# A nanobody against a bacterial acetyl/propionyl-CoA carboxylase

The starting design was a 113-residue nanobody modelled against a sequence from the alpha subunit of a bacterial acetyl/propionyl-CoA carboxylase. All structures and effects described here were predicted, and none rests on a binding measurement.

Target sequence: MEKEGNKMIGSVLSPMPGIITEIFVQVGDKVNTEDELMILEAMKMENPIVAPVPGTVLEIKVAVQEHVQSDQVLVVIK

Starting nanobody: QVQLQESGGGLVQPGGSLRLSCAASGTDLGSYYVGWYRQAPGKERELVASIRSSLFLLYAESVEGRFTISRDNVKNTLYLQMNSLKPEDTAMYYCRDFFTGSWGQGTQVTVSS

Here is the predicted structure of the unmutated complex.
């Protein structure tokens, strides 16, 4: 994860309302920028949610088949 | 001419809440990275929270889960909602626009029993 200062925690948000149809990662996984984390189905389209920075998945705040809202936190990366 | 004006600081008891605001002119806070820093006496200014994109927020580990950063692009204003305040949060809080590198004048937050 790109840091400004020490020990930063990043929250990845949903871009729109929809349903999480697949989650590709688990807590503890190391990810790189652009790695696919999950799929958000919205407007009849599958929208990949990708890691915006390198880091380790600290928390996954949603489950498969969960309805999510715009700006809802999906994944926490450290 | 860029101006950032922080407000909303004050004296609160531990466990209390405050909401800081940073009104901006001469720059668009919605166009790039923006954030809140704080500086306690005798310490270096440290990043507290930033918006890196509309979908990616950063928080210092010490405030994660207690503080929430947000912005209102219509009002060109950055916010910091601070809940469950602790004496360790006592500091001068500064708004920063990363595009211009500009700082506000700061607003004091004091958490004391």
């Amino acid at each position: 994860m790109e840091k400004e200062g020490n020990k930063m925690i990043g929250s990845v948000l949903s871009p729109m309302p929809g349903i999480i149809t697949e989650i590709f990662v688990q807590v503890g996984d190391k990810v790189n920028t652009e790695d696919e984390l999950m799929i958000l189905e919205a407007m009849k389209m599958e929208n990949p949610i990708v890691a915006p920075v390198p880091g380790t998945v600290l928390e996954i705040k949603v489950a498969v088949q969960e309805h999510v809202q715009s700006d809802q936190v999906l994944v926490v990366i450290k | 001419q860029v101006q950032l004006q922080e407000s909303g600081g004050g004296l609160v008891q531990p466990g209390g809440s405050l909401r800081l605001s940073c009104a901006a002119s001469g720059t668009d806070l919605g166009s790039y990275y923006v954030g809140w820093y704080r500086q306690a006496p005798g310490k270096e200014r440290e990043l507290v929270a930033s918006i890196r994109s509309s979908l990616f927020l950063l928080y210092a580990e010490s405030v994660e889960g207690r503080f929430t950063i947000s912005r209102d692009n219509v009002k060109n204003t950055l916010y910091l909602q601070m809940n469950s305040l602790k004496p360790e949060d006592t500091a001068m809080y500064y708004c920063r626009d990363f595009f211009t590198g500009s700082w506000g004048q700061g607003t004091q937050v004091t958490v004391s029993s």

Residues are numbered sequentially along each chain, without an antibody numbering scheme. The nanobody lay along a strand near the target's N-terminus, with CDR2 making most of the contact. Binder L55, L57, Y59 and framework E61 formed backbone-to-backbone hydrogen bonds with target L13, S11, I9 and K7, respectively, much as neighbouring strands pair in a sheet.

Side chains packed around this pairing. Binder F56 sat against target G10, S11, V12, P52 and V53, while L55 touched target L13 and P15, and L57 also rested on L13. From the framework, L47 met target M8, E61 lay against target K7 and I9, and E64 touched I9. Each trial altered the nanobody and was compared with the working design, the best one up to that point.

## Trial 1: L55F+F56N

L55F+F56N was predicted to diminish binding severely. The variant had no reliable placement on the target, so its new contacts could not be read. Asparagine is small and polar, and probably could not stand in for the ring that had covered target V12, P52 and V53. Phenylalanine also added bulk beside target L13 and P15, and either replacement may have contributed. The starting design remained the working design.

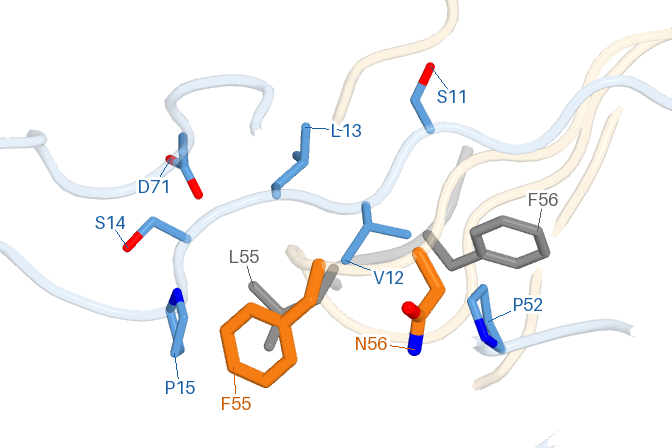
L55F+F56N is shown near target L13, P15 and P52, with old side chains in gray, new ones in orange and target residues in blue. Throughout, dashed lines are the polar contacts of just the one model drawn; only those that persist from model to model count as bonds in the text.

## Trial 2: L55T

With L55T, the nanobody was predicted to bind more tightly. Threonine kept both the backbone hydrogen bond to target L13 and the packing on L13 and P15, so the contacts alone did not explain the gain. Its compact, β-branched side chain tends to favor an extended backbone, which may have suited this end of the paired strand. L55T was carried into the working design.

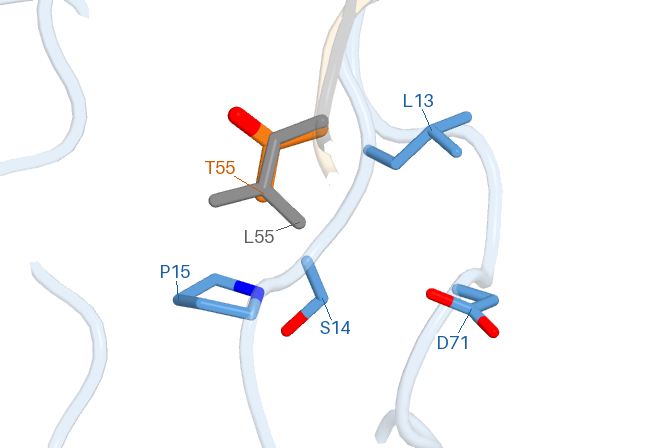
L55T is shown beside target L13, S14, P15 and D71.

## Trial 3: F56V+L58K

The pair F56V+L58K was predicted to bind far worse, and was dropped. In the working design, binder F56 covered the patch around target V12 and P52, and L58 rested on target M1. Valine offered less nonpolar surface, while lysine put a charge where leucine had met a methionine. No dependable pose emerged, and this trial could not separate the two effects.

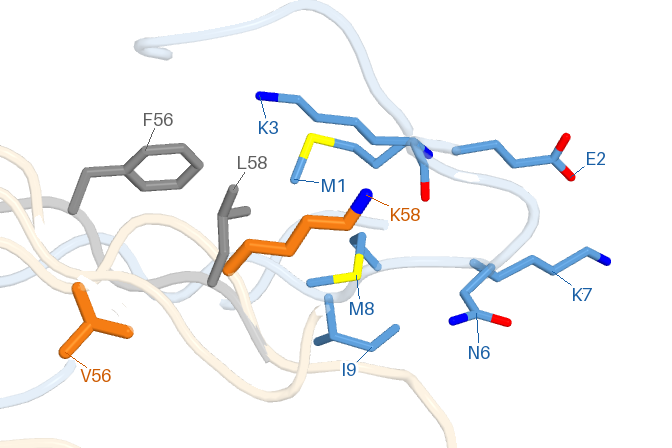
F56V+L58K is overlaid on the earlier design's pose, near target M1, K7, M8 and I9.

## Trial 4: T55W

T55W was predicted to diminish binding. Tryptophan retained the backbone bond to target L13 and touched L13 and P15, just as threonine had. The much larger ring thus gained no new partner and may have been harder to accommodate, although the contacts showed no specific fault. T55 stayed.

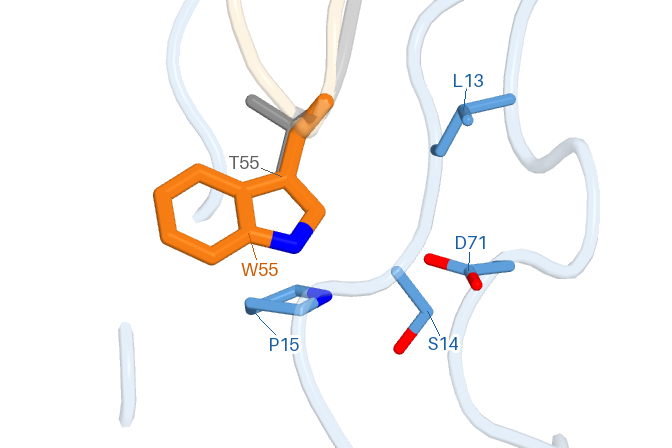
T55W is shown with target L13, S14, P15 and D71.

## Trial 5: T55P+L58M

Predicted binding was essentially unchanged by T55P+L58M. Proline kept the backbone bond to target L13, presumably through its carbonyl since it has no amide hydrogen, and packed on target S14 as well as L13 and P15. Methionine at binder position 58 touched target M8, whereas leucine had touched M1. A compact residue at 55 and a nonpolar one at 58 seemed acceptable, though opposing effects could have cancelled. Neither replacement was adopted.

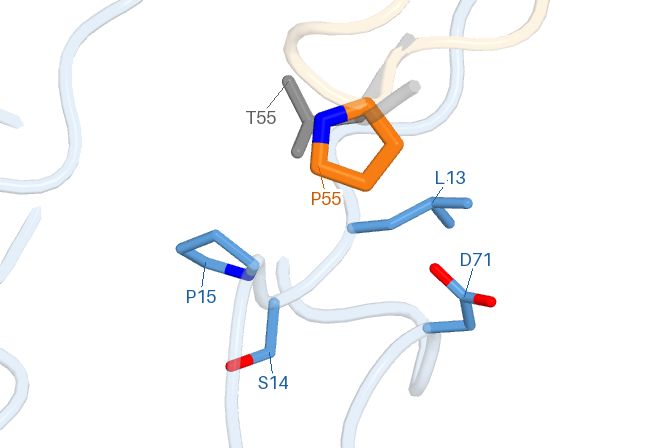
T55P is shown next to target L13, S14, P15 and D71.

## Trial 6: L58G

The L58G variant was predicted to bind much more weakly. Glycine removed the side chain that had lain against target M1, and the complex no longer had a convincing arrangement. It probably also loosened the backbone between binder L57 and Y59, both of which paired with the target strand. The working design kept L58.

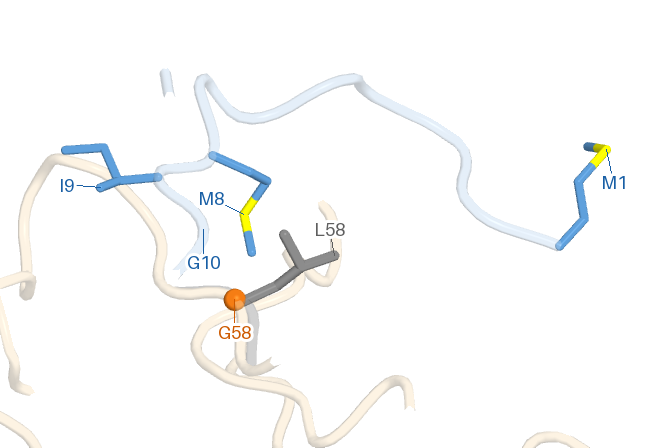
L58G is shown near target M1, M8, I9 and G10.

## Trial 7: F56V

On its own, F56V was predicted to diminish binding sharply, and it was discarded. The ring's packing across target G10, S11, V12, P52 and V53 gave way to an uncertain pose. Valine is nonpolar too, but was probably too short to span both the strand and the neighbouring loop. This replacement was sufficient to account for the loss in trial 3, leaving the effect of L58K unknown.

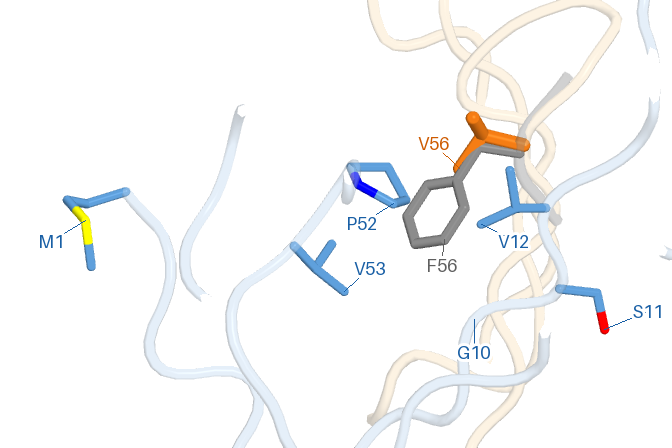
F56V is shown against target G10, S11, V12, P52 and V53.

## Trial 8: F56W+L57F

Much weaker binding was predicted for F56W+L57F, which yielded no trustworthy pose. The replacements enlarged both the ring beside target V12 and P52 and the leucine that had packed on target L13 while pairing with S11. The added bulk may have kept the two backbones apart, but neither replacement could be singled out. Both were set aside.

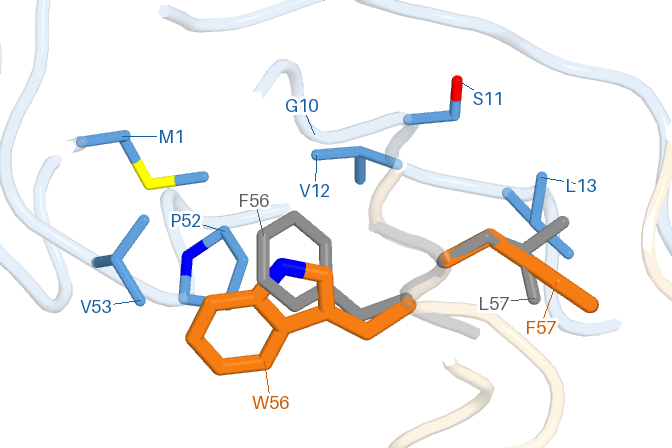
F56W+L57F is laid onto the earlier design's pose, beside target S11, V12, L13, P52 and V53.

## Trial 9: S54R+Y59P

S54R+Y59P was predicted to bind far worse and was not kept. Binder S54 had only grazed target L13 and D71, whereas Y59 had paired its backbone with target I9. The variant could not be placed with confidence. Proline cannot donate a backbone hydrogen bond and tends to interrupt strands, making it a plausible cause, but this trial did not isolate it.

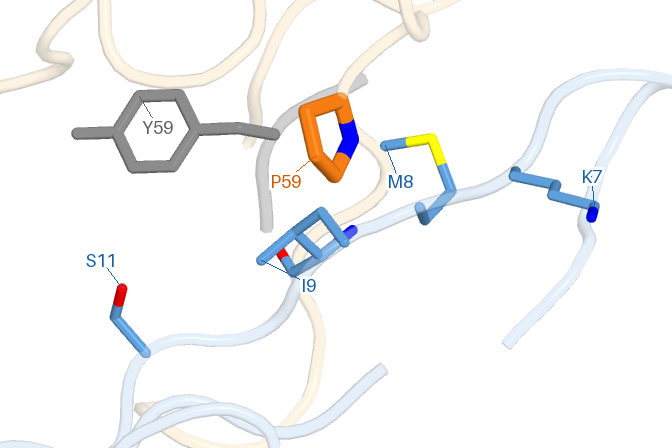
Y59P is superimposed on the earlier design's pose, with target K7, M8, I9 and S11.

## Trial 10: Y59W

Y59W was predicted to make the nanobody bind more weakly. The backbone bond to target I9 survived, and no new contact appeared, so the interface gave no clear reason for the decline. The larger ring may have fitted its surroundings less well than tyrosine. Y59 was retained.

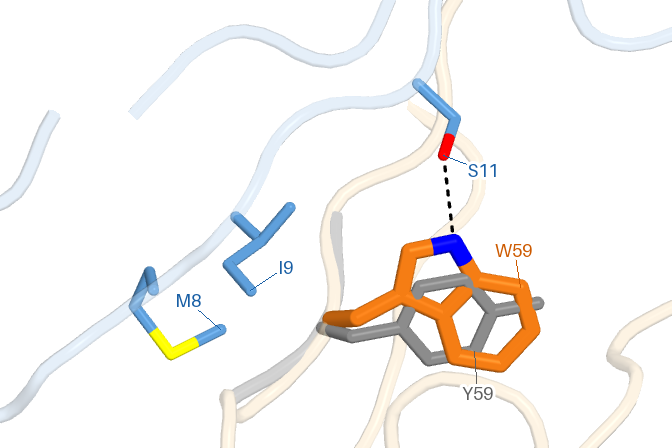
Y59W is shown alongside target M8, I9 and S11.

## Trial 11: T55K

For T55K, the prediction was a large loss of binding. Threonine had sat against target L13 and P15, but the lysine variant had no settled pose. A long, charged side chain probably matched these nonpolar neighbours poorly, even with the acidic target D71 in the vicinity. The working design kept T55.

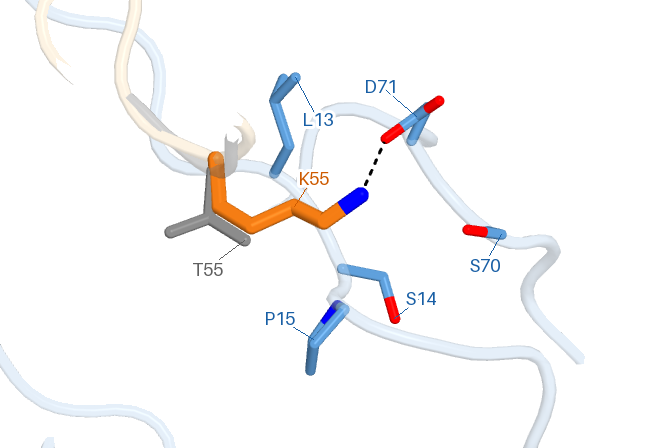
T55K is shown among target L13, P15, S70 and D71.

## Trial 12: F56Q

F56Q was predicted to diminish binding greatly and was rejected. No credible pose replaced the one in which phenylalanine had covered target G10 through V12, P52 and V53. Glutamine has more reach than valine, but its flexible chain and polar amide were probably a poor substitute for a flat, nonpolar ring.

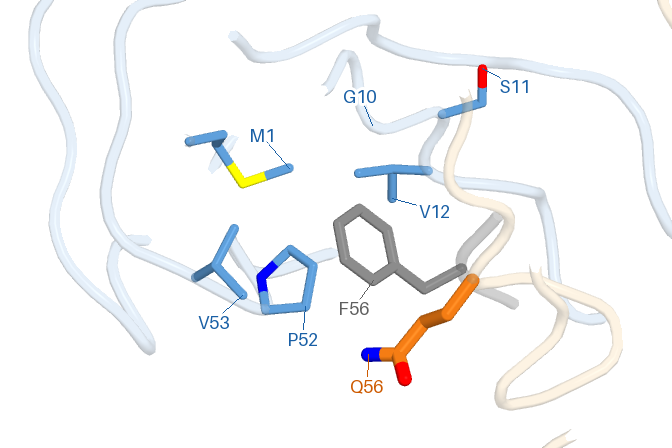
F56Q is placed on the earlier design's pose, facing target G10, S11, V12, P52 and V53.

## Trial 13: F56R

The nanobody carrying F56R was predicted to bind much worse, with no dependable position on the target. Arginine has a flat end group, but it is charged, and none of the target residues that F56 had touched was acidic. Burying that charge against target V12, P52 and V53 would likely have been costly. F56 stayed.

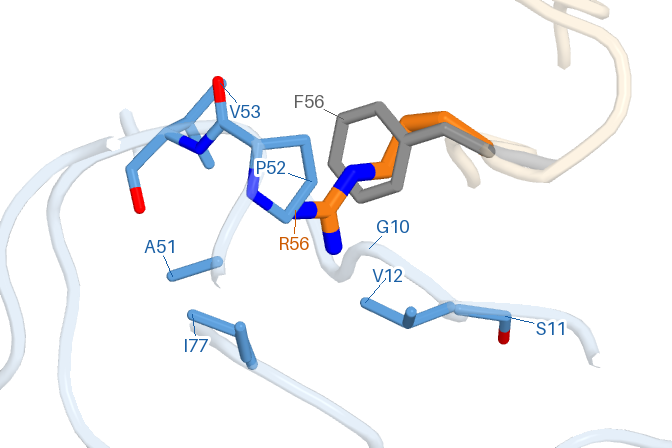
F56R is overlaid on the earlier design's pose, near target V12, A51, P52, V53 and I77.

## Trial 14: S54R

S54R alone was predicted to bind about as well as the working design, and was not adopted. Where serine had brushed target L13 and D71, arginine formed a hydrogen bond to target S70 and a salt bridge with D71. At the edge of the interface, these gains may have been offset by the cost of shedding water and ordering a long side chain. The result also pointed to Y59P as the likely source of the loss in trial 9.

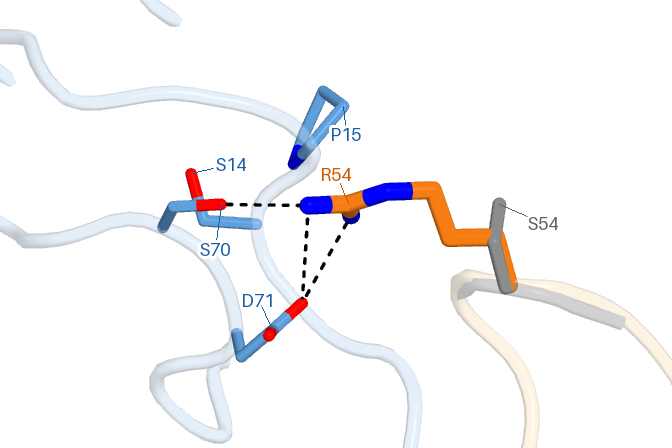
S54R is shown with target S14, P15, S70 and D71.

## Trial 15: F56S

A steep fall in binding was predicted for F56S. The nanobody took a different pose, in which S56 made only glancing contact with target N47, in place of the ring's packing around target V12 and P52. Serine was probably too small and polar to hold the original arrangement. The working design was left as it was.

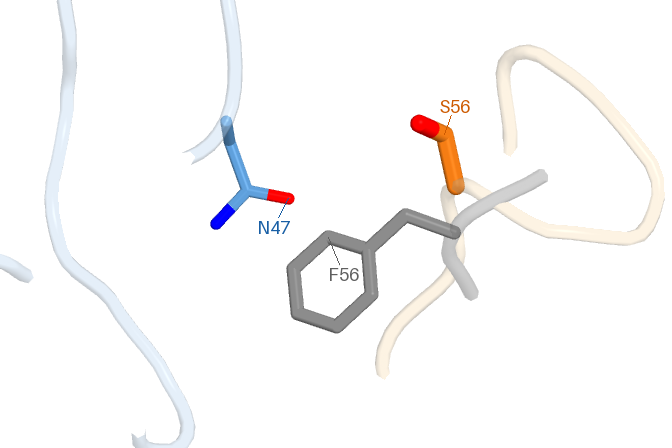
F56S is shown near target N47, with the old binder laid onto the new pose.

## Trial 16: Y33D+R52L

Y33D+R52L was predicted to boost binding. Neither binder position, 33 in CDR1 or 52 in CDR2, touched the target steadily before or after, and binder T55 lost its packing on target L13. Direct contacts therefore did not explain the gain. The pair may have changed how CDR2 was supported, or made the nanobody's charge better suited to the lysine-rich target N-terminus. Neither was tested alone, and both entered the working design.

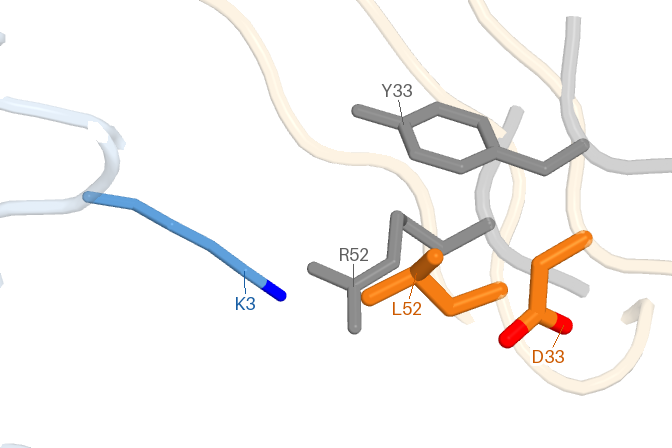
Y33D+R52L is shown with target K3.

## The resulting design

The best design carried Y33D+R52L+L55T and was predicted to bind far more tightly than the starting nanobody.

Final nanobody: QVQLQESGGGLVQPGGSLRLSCAASGTDLGSYDVGWYRQAPGKERELVASILSSTFLLYAESVEGRFTISRDNVKNTLYLQMNSLKPEDTAMYYCRDFFTGSWGQGTQVTVSS

Its modelled interface, which was of moderate confidence, preserved the original backbone pairing and the packing of F56. Binder T55 rested on target P15, and L58 lay against target M1 and M8. Framework L47 also made a backbone hydrogen bond to target N6, and E61 formed a salt bridge with target K78.

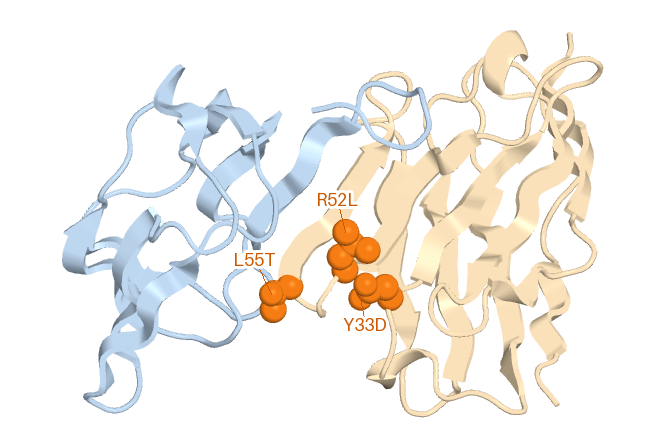
The whole final complex is shown with the target in pale blue, the binder in pale orange and the side chains that differ from the start as orange spheres.

## What this target wants from a binder

The predictions favored an extended binder segment whose positions 55, 57, 59 and 61 paired with the backbone of target L13, S11, I9 and K7. They most consistently favored phenylalanine at binder position 56, against target G10, S11, V12, P52 and V53. Smaller, polar and charged replacements there were all predicted to bind far worse, as was tryptophan when combined with L57F.

At binder position 55, the predictions favored a compact, uncharged residue, particularly threonine, over tryptophan or lysine. They supported keeping leucine at 57 against target L13, a nonpolar side chain at 58 near target M1 and M8, and tyrosine at 59. Glycine at 58 and probably proline at 59 were choices to avoid, as both can disturb a paired strand. A peripheral salt bridge to target D71 brought no predicted benefit, whereas D33 and L52 together were favored without steadily touching the target.